Q: The target is a putative Se/S carrier protein-like domain-containing protein from Eubacteriales, possibly just one domain of it.

Its sequence is: MKKYVLSFNSTHHAILAEGVFKSEAIEYKMIPTPRHVSLSCGLSIVFSKDDLDKVNKLIEEKKIEGEVFDY

The starting antibody Fv is: VH: QVQLVQSGAEVKKPGSSVKVSCKASGGTSTNSATHWVRQAPGQGLEWMGEIVPSYDYADYNQRFKGRVTITADESTSTAYMELSSLRSEDTAVYYCARILFIDGKLVIDIWGQGTLVTVSS VL: DIVMTQTPLSLSVTPGQPASISCRSSQSLVTTDGNSNLHWYLQKPGQSPQLLIYEASNRASGVPDRFSGSGSGTDFTLKISRVEAEDVGVYYCMQFYQEPHTFGQGTKLEIK

Folding the sequences together gives this model.
């Protein structure tokens, strides 16, 4: 299954995003930020393509702050 | 109310290491980072790094790369900052702080009382 | 690293008069959610820093309404409408936008 990573500039944005993923029941895993990602926080969230539209909507609605990359 | 209590002042020789503790009391169930910030005498504040124990994640200001290690013991609600290869310019007050904002709102911002570390030959 | 520049570095104010402190960042601190990741701290003599203003303009709990923050992007201002004796200390702005987090140099406020 195709997966994506949500990455951040700071740890507090990562903590916020995990809380939102939990409340939205999105399956995810906290991982070290992949080397191809240039954002400064070393903590990222990996999730399935099945949830990509939902995650993008959460970003658009300003409920989470981060940037989505290919995993 | 959550309080952060730090270990006492230390006097160290150049080249040695110091380990400062930061114990949280009064309920610490909020998932937050513990930050370390130092202040040299008469100078401003300098962020050193952070730890989030629930993620087994620590990160450091590159200024201190290789010299600072931040750890935590969740059984005692205590975070630690260890600074090695001490130099006289490391003389400072070292603070721990718990800082968390969720959805633009302040959840927690509390600071320990500070620990003076003096490095002298 | 994001450089935070405060002006003035020192300020001497007659009690009851206003005070204004400027903070400028070397890059925008606004995230796509519209929040400014800029906080103001006061360090009173002999004390730890304490949060005054978060996200550029929100007062922390217990902070008197004579303190206000404004600004967005790269230019931020802390204002004290009427300075009181207990306001003495060093004021710092801090960016929480990206790591490493950085502080301004500090503005020492004294009573004239």
């Amino acid at each position: 299954m195709k997966k994506y990573v949500l990455s951040f500039n700071s740890t507090h944005h990562a903590i916020l995003a995990e809380g939102v993923f939990k409340s939205e029941a999105i399956e995810y895993k906290m991982i070290p930020t992949p080397r191809h990602v240039s954002l400064s926080c070393g903590l990222s969230i990996v999730f399935s393509k099945d949830d990509l539209d939902k995650v993008n909507k959460l970003i658009e609605e300003k409920k989470i702050e981060g940037e989505v990359f290919d995993y | 109310q959550v309080q952060l209590v730090q270990s006492g002042a230390e006097v160290k020789k150049p080249g040695s290491s110091v380990k400062v503790s930061c114990k949280a009391s009064g309920g610490t169930s909020t998932n937050s980072a513990t930050h370390w910030v130092r202040q040299a005498p008469g100078q401003g504040l300098e962020w050193m790094g952070e730890i989030v124990p629930s993620y087994d994640y620590a990160d450091y200001n590159q200024r201190f790369k290789g010299r600072v290690t931040i750890t935590a013991d969740e059984s005692t609600s205590t975070a630690y900052m260890e600074l090695s290869s001490l130099r006289s310019e490391d003389t400072a007050v070292y603070y721990c702080a718990r800082i968390l904002f969720i959805d633009g709102k302040l959840v927690i911002d509390i600071w320990g009382q500070g620990t003076l570390v003096t490095v002298s030959s | 690293d994001i450089v935070m520049t405060q002006t003035p570095l020192s300020l001497s104010v007659t009690p009851g008069q206003p005070a204004s402190i400027s903070c400028r960042s070397s890059q925008s601190l606004v995230t796509t959610d519209g929040n400014s990741n800029l906080h103001w701290y006061l360090q009173k003599p002999g004390q730890s820093p304490q949060l005054l203003i978060y996200e550029a303009s929100n007062r922390a709990s217990g902070v008197p309404d004579r303190f206000s923050g404004s600004g967005s992007g790269t230019d931020f201002t802390l204002k004290i409408s009427r300075v009181e004796a207990e306001d003495v200390g060093v004021y710092y702005c801090m960016q929480f936008y990206q790591e490493p987090h950085t502080f301004g140099q500090g503005t020492k406020l004294e009573i004239k």

Where do they meet?

A: The site includes the target's helix from T11 to E18 and loops around N9, G42 and E65, with each chain numbered sequentially. All structures and effects on binding here come from prediction, not laboratory measurement.

Q: What does the first round change?

A: Y to V at heavy-chain position 55, and H to D at light-chain position 101. The tyrosine hydrogen-bonds to target E18 and rests against M30 and L43, while the histidine grazes target S10. Predicted affinity falls, so the start remains the parent sequence, the best design so far. No reliable pose emerges, and neither change can be blamed alone.

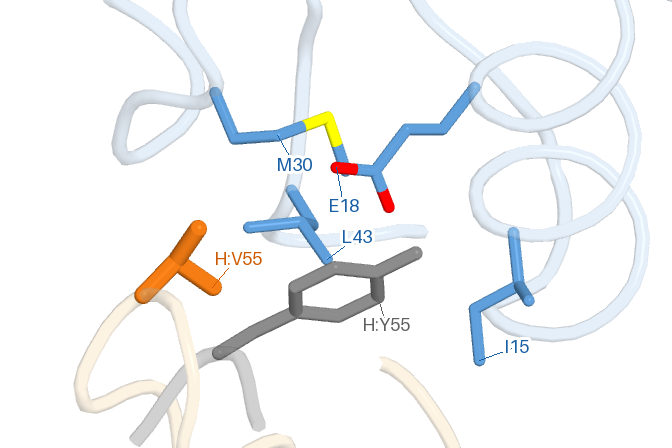
Heavy-chain Y55V near target E18, M30 and L43, with the old side chain gray, the new one orange and target residues blue. The close-ups each come from a single predicted structure, whose polar contacts are dashed; the description keeps to bonds found in a majority of the models.

Q: What about E to N at light-chain position 99?

A: The glutamate pairs backbones with target N9, contacts S10 and hydrogen-bonds to T11. Predicted affinity is about the same, and the change is not kept. Asparagine retains only the N9 bond, but new contacts from heavy-chain Y57 to target T11 and heavy-chain F101 to target H12 may compensate.

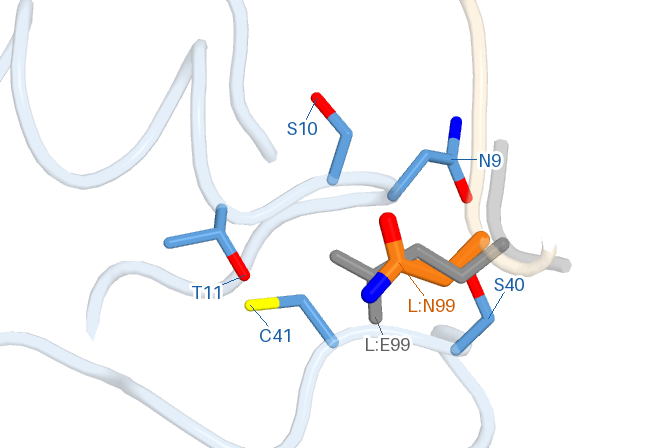
Light-chain E99N beside target N9, S10 and T11.

Q: And Y to T at heavy-chain position 55, with E to T at light-chain position 99?

A: These replace the residues bonding to target E18 and T11, respectively. The pair comes out behind in the prediction and is dropped. Threonine may be too short at either position, but there is no dependable pose to check.

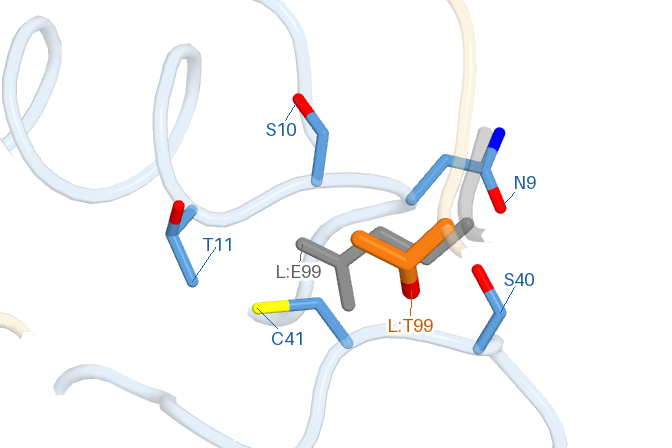
Light-chain E99T beside target N9, S10 and T11.

Q: How does Y to R at heavy-chain position 57 fare?

A: The tyrosine lies against target G42 and L43 and hydrogen-bonds to the G42 backbone. Predicted affinity holds level, and the parent sequence stays. Arginine reproduces those contacts, and heavy-chain D59 also bonds to that backbone, so a ring seems unnecessary here.

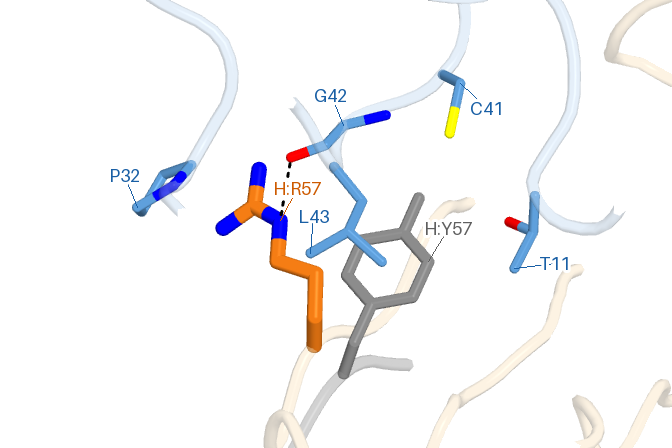
Heavy-chain Y57R near target G42 and L43.

Q: What about D to N at light-chain position 33, plus E to N at light-chain position 99?

A: The aspartate touches target K62 and bonds through its backbone to E65, whose negative charge sits near its own. The glutamate holds target N9 through T11. Expected affinity hardly moves, and neither change is kept. Light-chain N33 retains only the K62 contact and N99 merely brushes the target, while heavy-chain F101 gains target H12 and L16. Relieved repulsion and new contacts may offset the lost bonds.

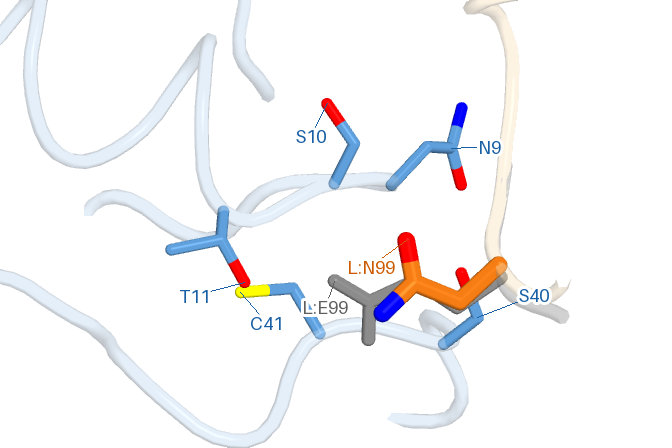
Light-chain E99N with target N9, S10, T11 and S40.

Q: And T to L at light-chain position 31?

A: The threonine rests against target E65. Predicted affinity rises sharply, and this becomes the parent sequence. Leucine still contacts E65, but light-chain D33 no longer sits close to that like charge. Heavy-chain Y57, F101 and L106 gain contacts with target T11, L16 and H12, respectively. The larger nonpolar side chain may help both chains settle more snugly.

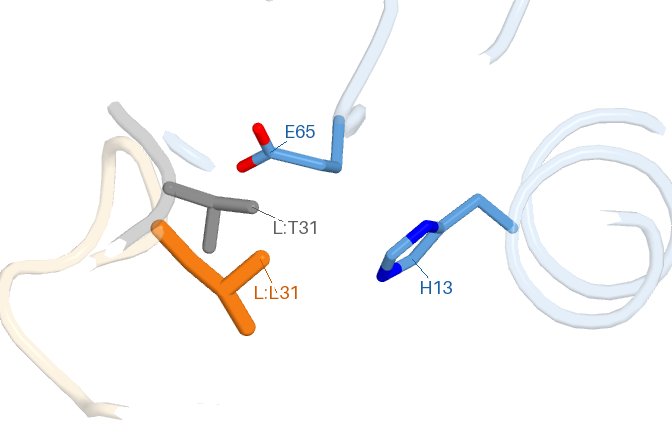
Light-chain T31L near target H13 and E65.

Q: What follows from E to H at light-chain position 99?

A: The glutamate still bonds to target N9 and T11. The change is expected to reduce affinity greatly and is discarded. With no trustworthy pose, one can only suspect that a ring fits poorly where a flexible side chain lay.

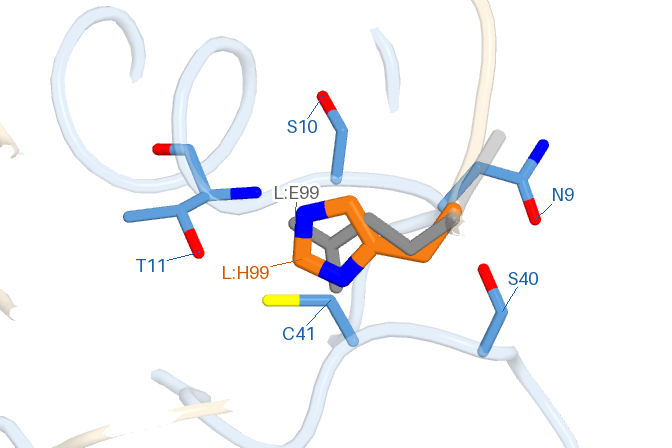
Light-chain E99H beside target N9, S10 and T11.

Q: And Y to W at heavy-chain position 57?

A: The tyrosine now touches target T11 as well as G42 and L43. Predicted affinity is far lower, so tyrosine stays. The pose is uncertain, but the bulkier ring may be unable to offer the G42 backbone a hydrogen bond as tyrosine and arginine do.

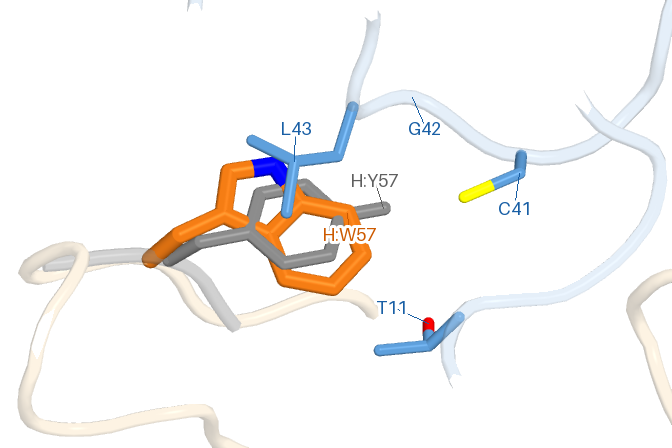
Heavy-chain Y57W near target T11, G42 and L43.

Q: What about G to F at heavy-chain position 104?

A: The glycine only grazes target L16. The variant comes out far behind in the prediction and is dropped. Phenylalanine finds no stable target contact, so the cost may lie in the shape of the CDR-H3 loop.

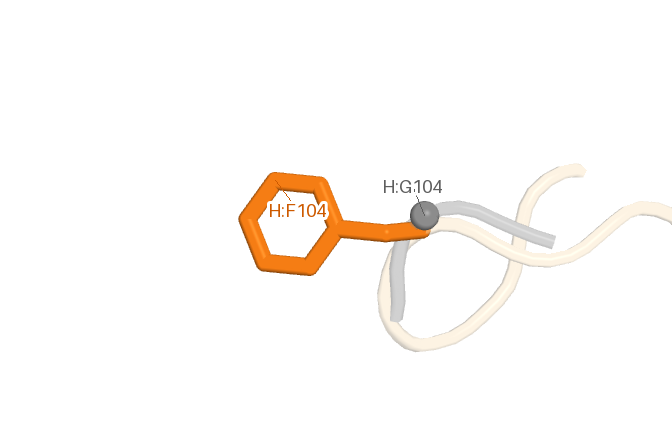
Heavy-chain G104F, with no target residue close enough to draw.

Q: How about E to S at light-chain position 99?

A: The glutamate contacts target N9 and S10 and bonds to both the side chain and backbone of T11. The modelled interface deteriorates markedly, so glutamate stays. Serine instead bonds through its backbone to target S40. Despite gains elsewhere, heavy-chain Y57 loses target T11, and light-chain F96 loses its bond to target H12. Lost reach may contribute, though the short asparagine is tolerated in the earlier parent sequence.

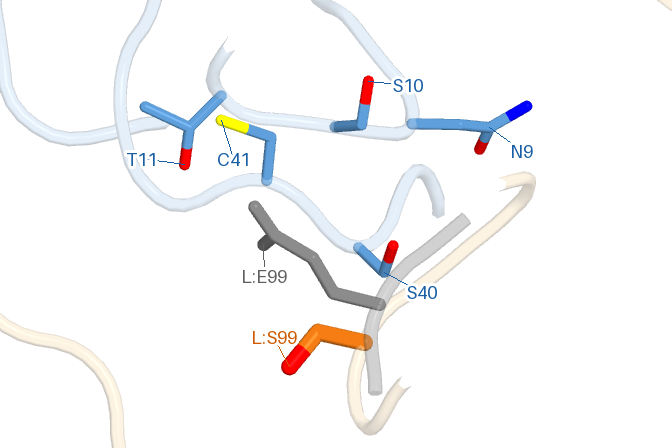
Light-chain E99S with target N9, T11 and S40.

Q: And T to I at light-chain position 32?

A: The threonine bonds to target E65 through both backbone and side chain. Predicted affinity is essentially unchanged, and the parent sequence stands. Isoleucine keeps the backbone bond and touches target K62 and E65, perhaps making up for the missing hydroxyl.

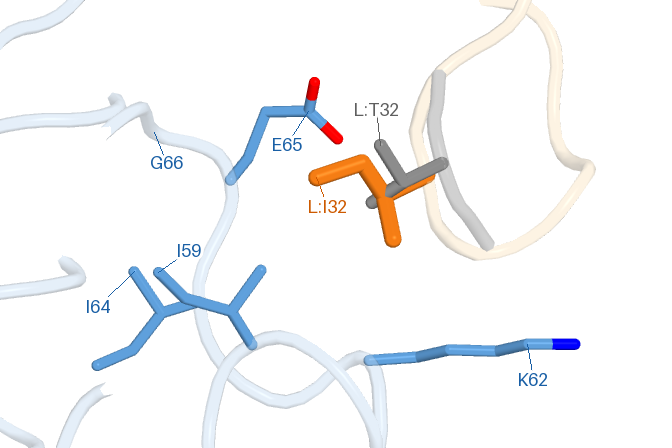
Light-chain T32I near target K62 and E65.

Q: What does G to P at heavy-chain position 104 do?

A: Again, the glycine has only a faint contact with target L16. Predicted affinity falls steeply, and proline is rejected. It makes no lasting contact, while heavy-chain Y57 loses target T11 and light-chain F96 its bond to target H12. Together with phenylalanine, this suggests the loop needs glycine's small size or backbone freedom.

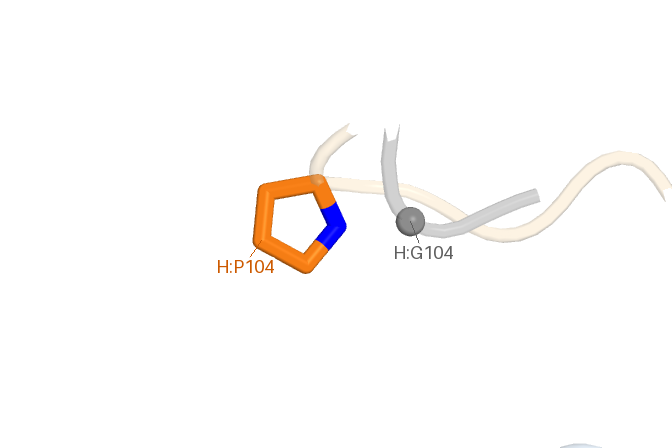
Heavy-chain G104P, with no target residue near enough to show.

Q: And V to I at heavy-chain position 52?

A: The valine sits against target I15. Predicted affinity is lower, so valine remains. Isoleucine touches target T11 as well as I15, and light-chain E99 loses a hydrogen bond to T11. The extra carbon may crowd that polar contact.

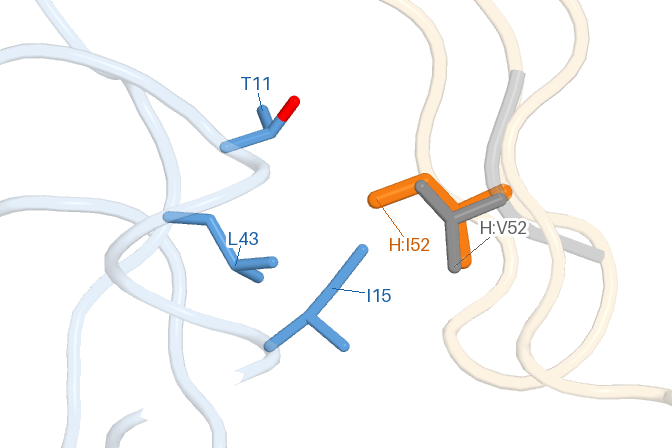
Heavy-chain V52I near target T11, I15 and L43.

Q: What about T to R at light-chain position 32?

A: The threonine's contacts are all with target E65. This change is expected to enhance affinity and joins the parent sequence. Arginine keeps the backbone bond to E65, reaches target I59 and bonds to the G66 backbone, while light-chain E99 gains target S40 and C41. A long side chain tipped with hydrogen-bond donors probably suits this stretch.

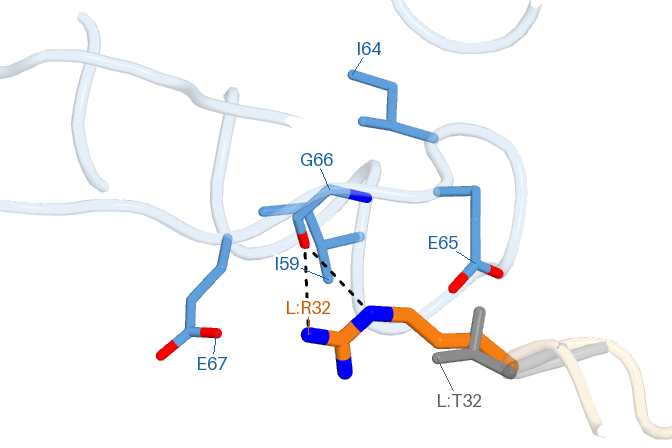
Light-chain T32R near target I59, E65 and G66.

Q: And I to L at heavy-chain position 99, with E to Q at light-chain position 99?

A: The isoleucine skims target I15, and the glutamate engages target N9 through T11, S40 and C41. The modelled interface improves, and both changes carry forward. Leucine lightly touches target H12 and I15, glutamine preserves all the glutamate's contacts, and light-chain L31 gains target H13. Keeping the reach without the charge may help, but neither change is tried alone.

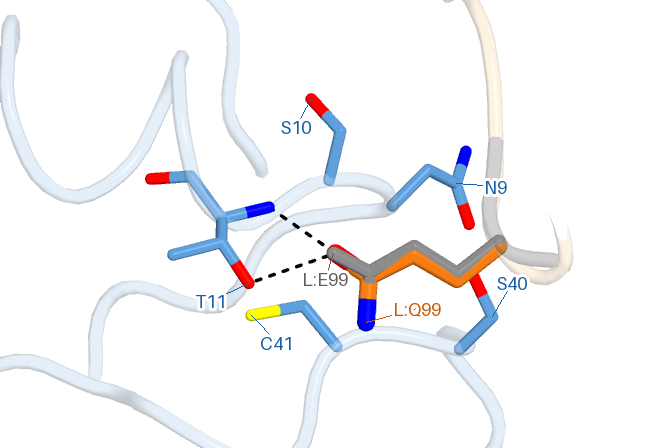
Light-chain E99Q with target N9, T11, S40 and C41.

Q: How about E to F at heavy-chain position 50, with D to E at light-chain position 33?

A: The glutamate hydrogen-bonds to target T11, and the aspartate touches target K62. Predicted affinity is much lower, and neither is kept. Phenylalanine touches T11 without bonding, while light-chain E33 bonds through its backbone to K62. Among other shifts, heavy-chain Y55 loses target L43 and light-chain R32 its bond to target E65. Depriving T11 of a polar partner could be costly, though either change may be responsible.

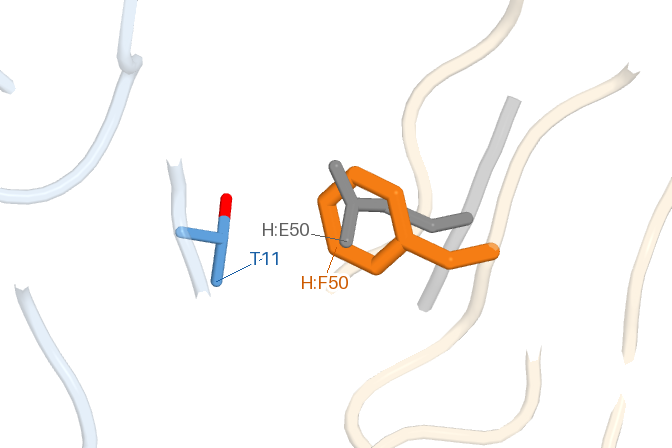
Heavy-chain E50F beside target T11.

Q: And Q to D at light-chain position 98?

A: The glutamine rests against target N9. The prediction is roughly a tie, so glutamine stays. Aspartate keeps that contact and bonds to target S40, but light-chain L31 loses target H13, possibly cancelling the gain.

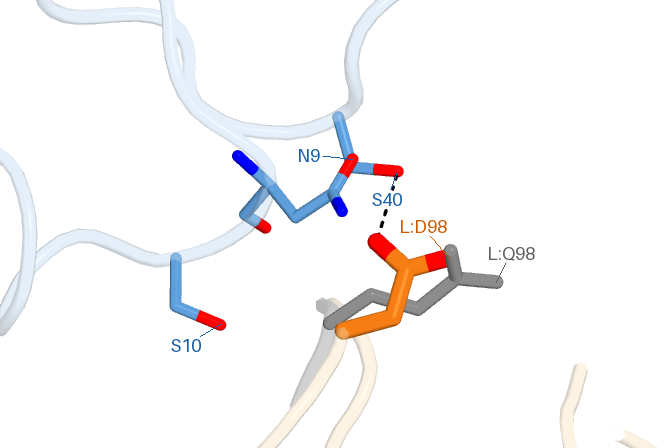
Light-chain Q98D near target N9, S10 and S40.

Q: What about Y to K at heavy-chain position 55?

A: The tyrosine bonds to target E18 and lies along M30 and L43. Predicted affinity stays similar, and the change is not adopted. Lysine forms a salt bridge with E18 and keeps the other contacts, suggesting that a long side chain with a donor tip suffices.

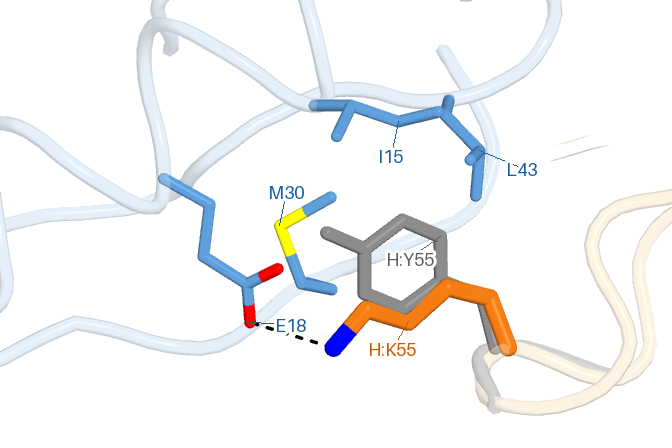
Heavy-chain Y55K near target E18, M30 and L43.

Q: Which design ranks highest overall?

A: The one combining light-chain L31, R32 and Q99 with heavy-chain L99. Its predicted affinity is far higher than the start's, and its interface is modelled with confidence.

Its sequence is: VH: QVQLVQSGAEVKKPGSSVKVSCKASGGTSTNSATHWVRQAPGQGLEWMGEIVPSYDYADYNQRFKGRVTITADESTSTAYMELSSLRSEDTAVYYCARLLFIDGKLVIDIWGQGTLVTVSS VL: DIVMTQTPLSLSVTPGQPASISCRSSQSLVLRDGNSNLHWYLQKPGQSPQLLIYEASNRASGVPDRFSGSGSGTDFTLKISRVEAEDVGVYYCMQFYQQPHTFGQGTKLEIK

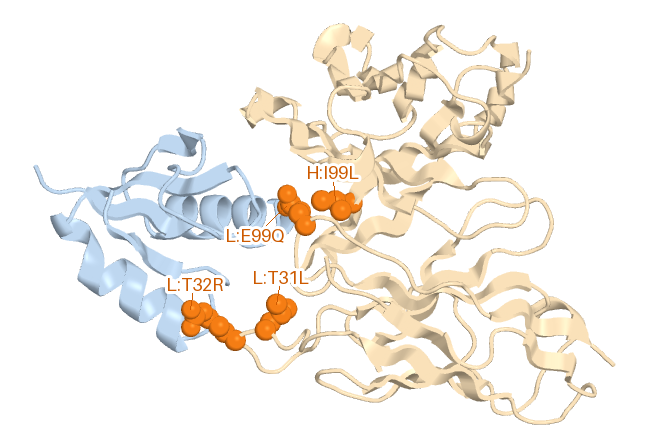
The whole final complex, with the target pale blue, the binder pale orange and side chains that differ from the start as orange spheres.

Q: So what does this target want from a binder?

A: On the light chain, the predictions favor leucine at 31 and arginine at 32, both beside target E65, and a long polar side chain at 99 that bonds to target T11. On the heavy chain, they favor long hydrogen-bond donors at 55 and 57, facing target E18 and G42, with lysine and arginine, respectively, matching tyrosine. The top design also keeps heavy-chain E50 bonded to target T11, and nonpolar heavy-chain F101 and L106 against the helix around target L16.

The predictions argue against histidine or serine at light-chain 99, extra bulk at heavy-chain 52 or 57, and replacing heavy-chain G104, even though it scarcely meets the target.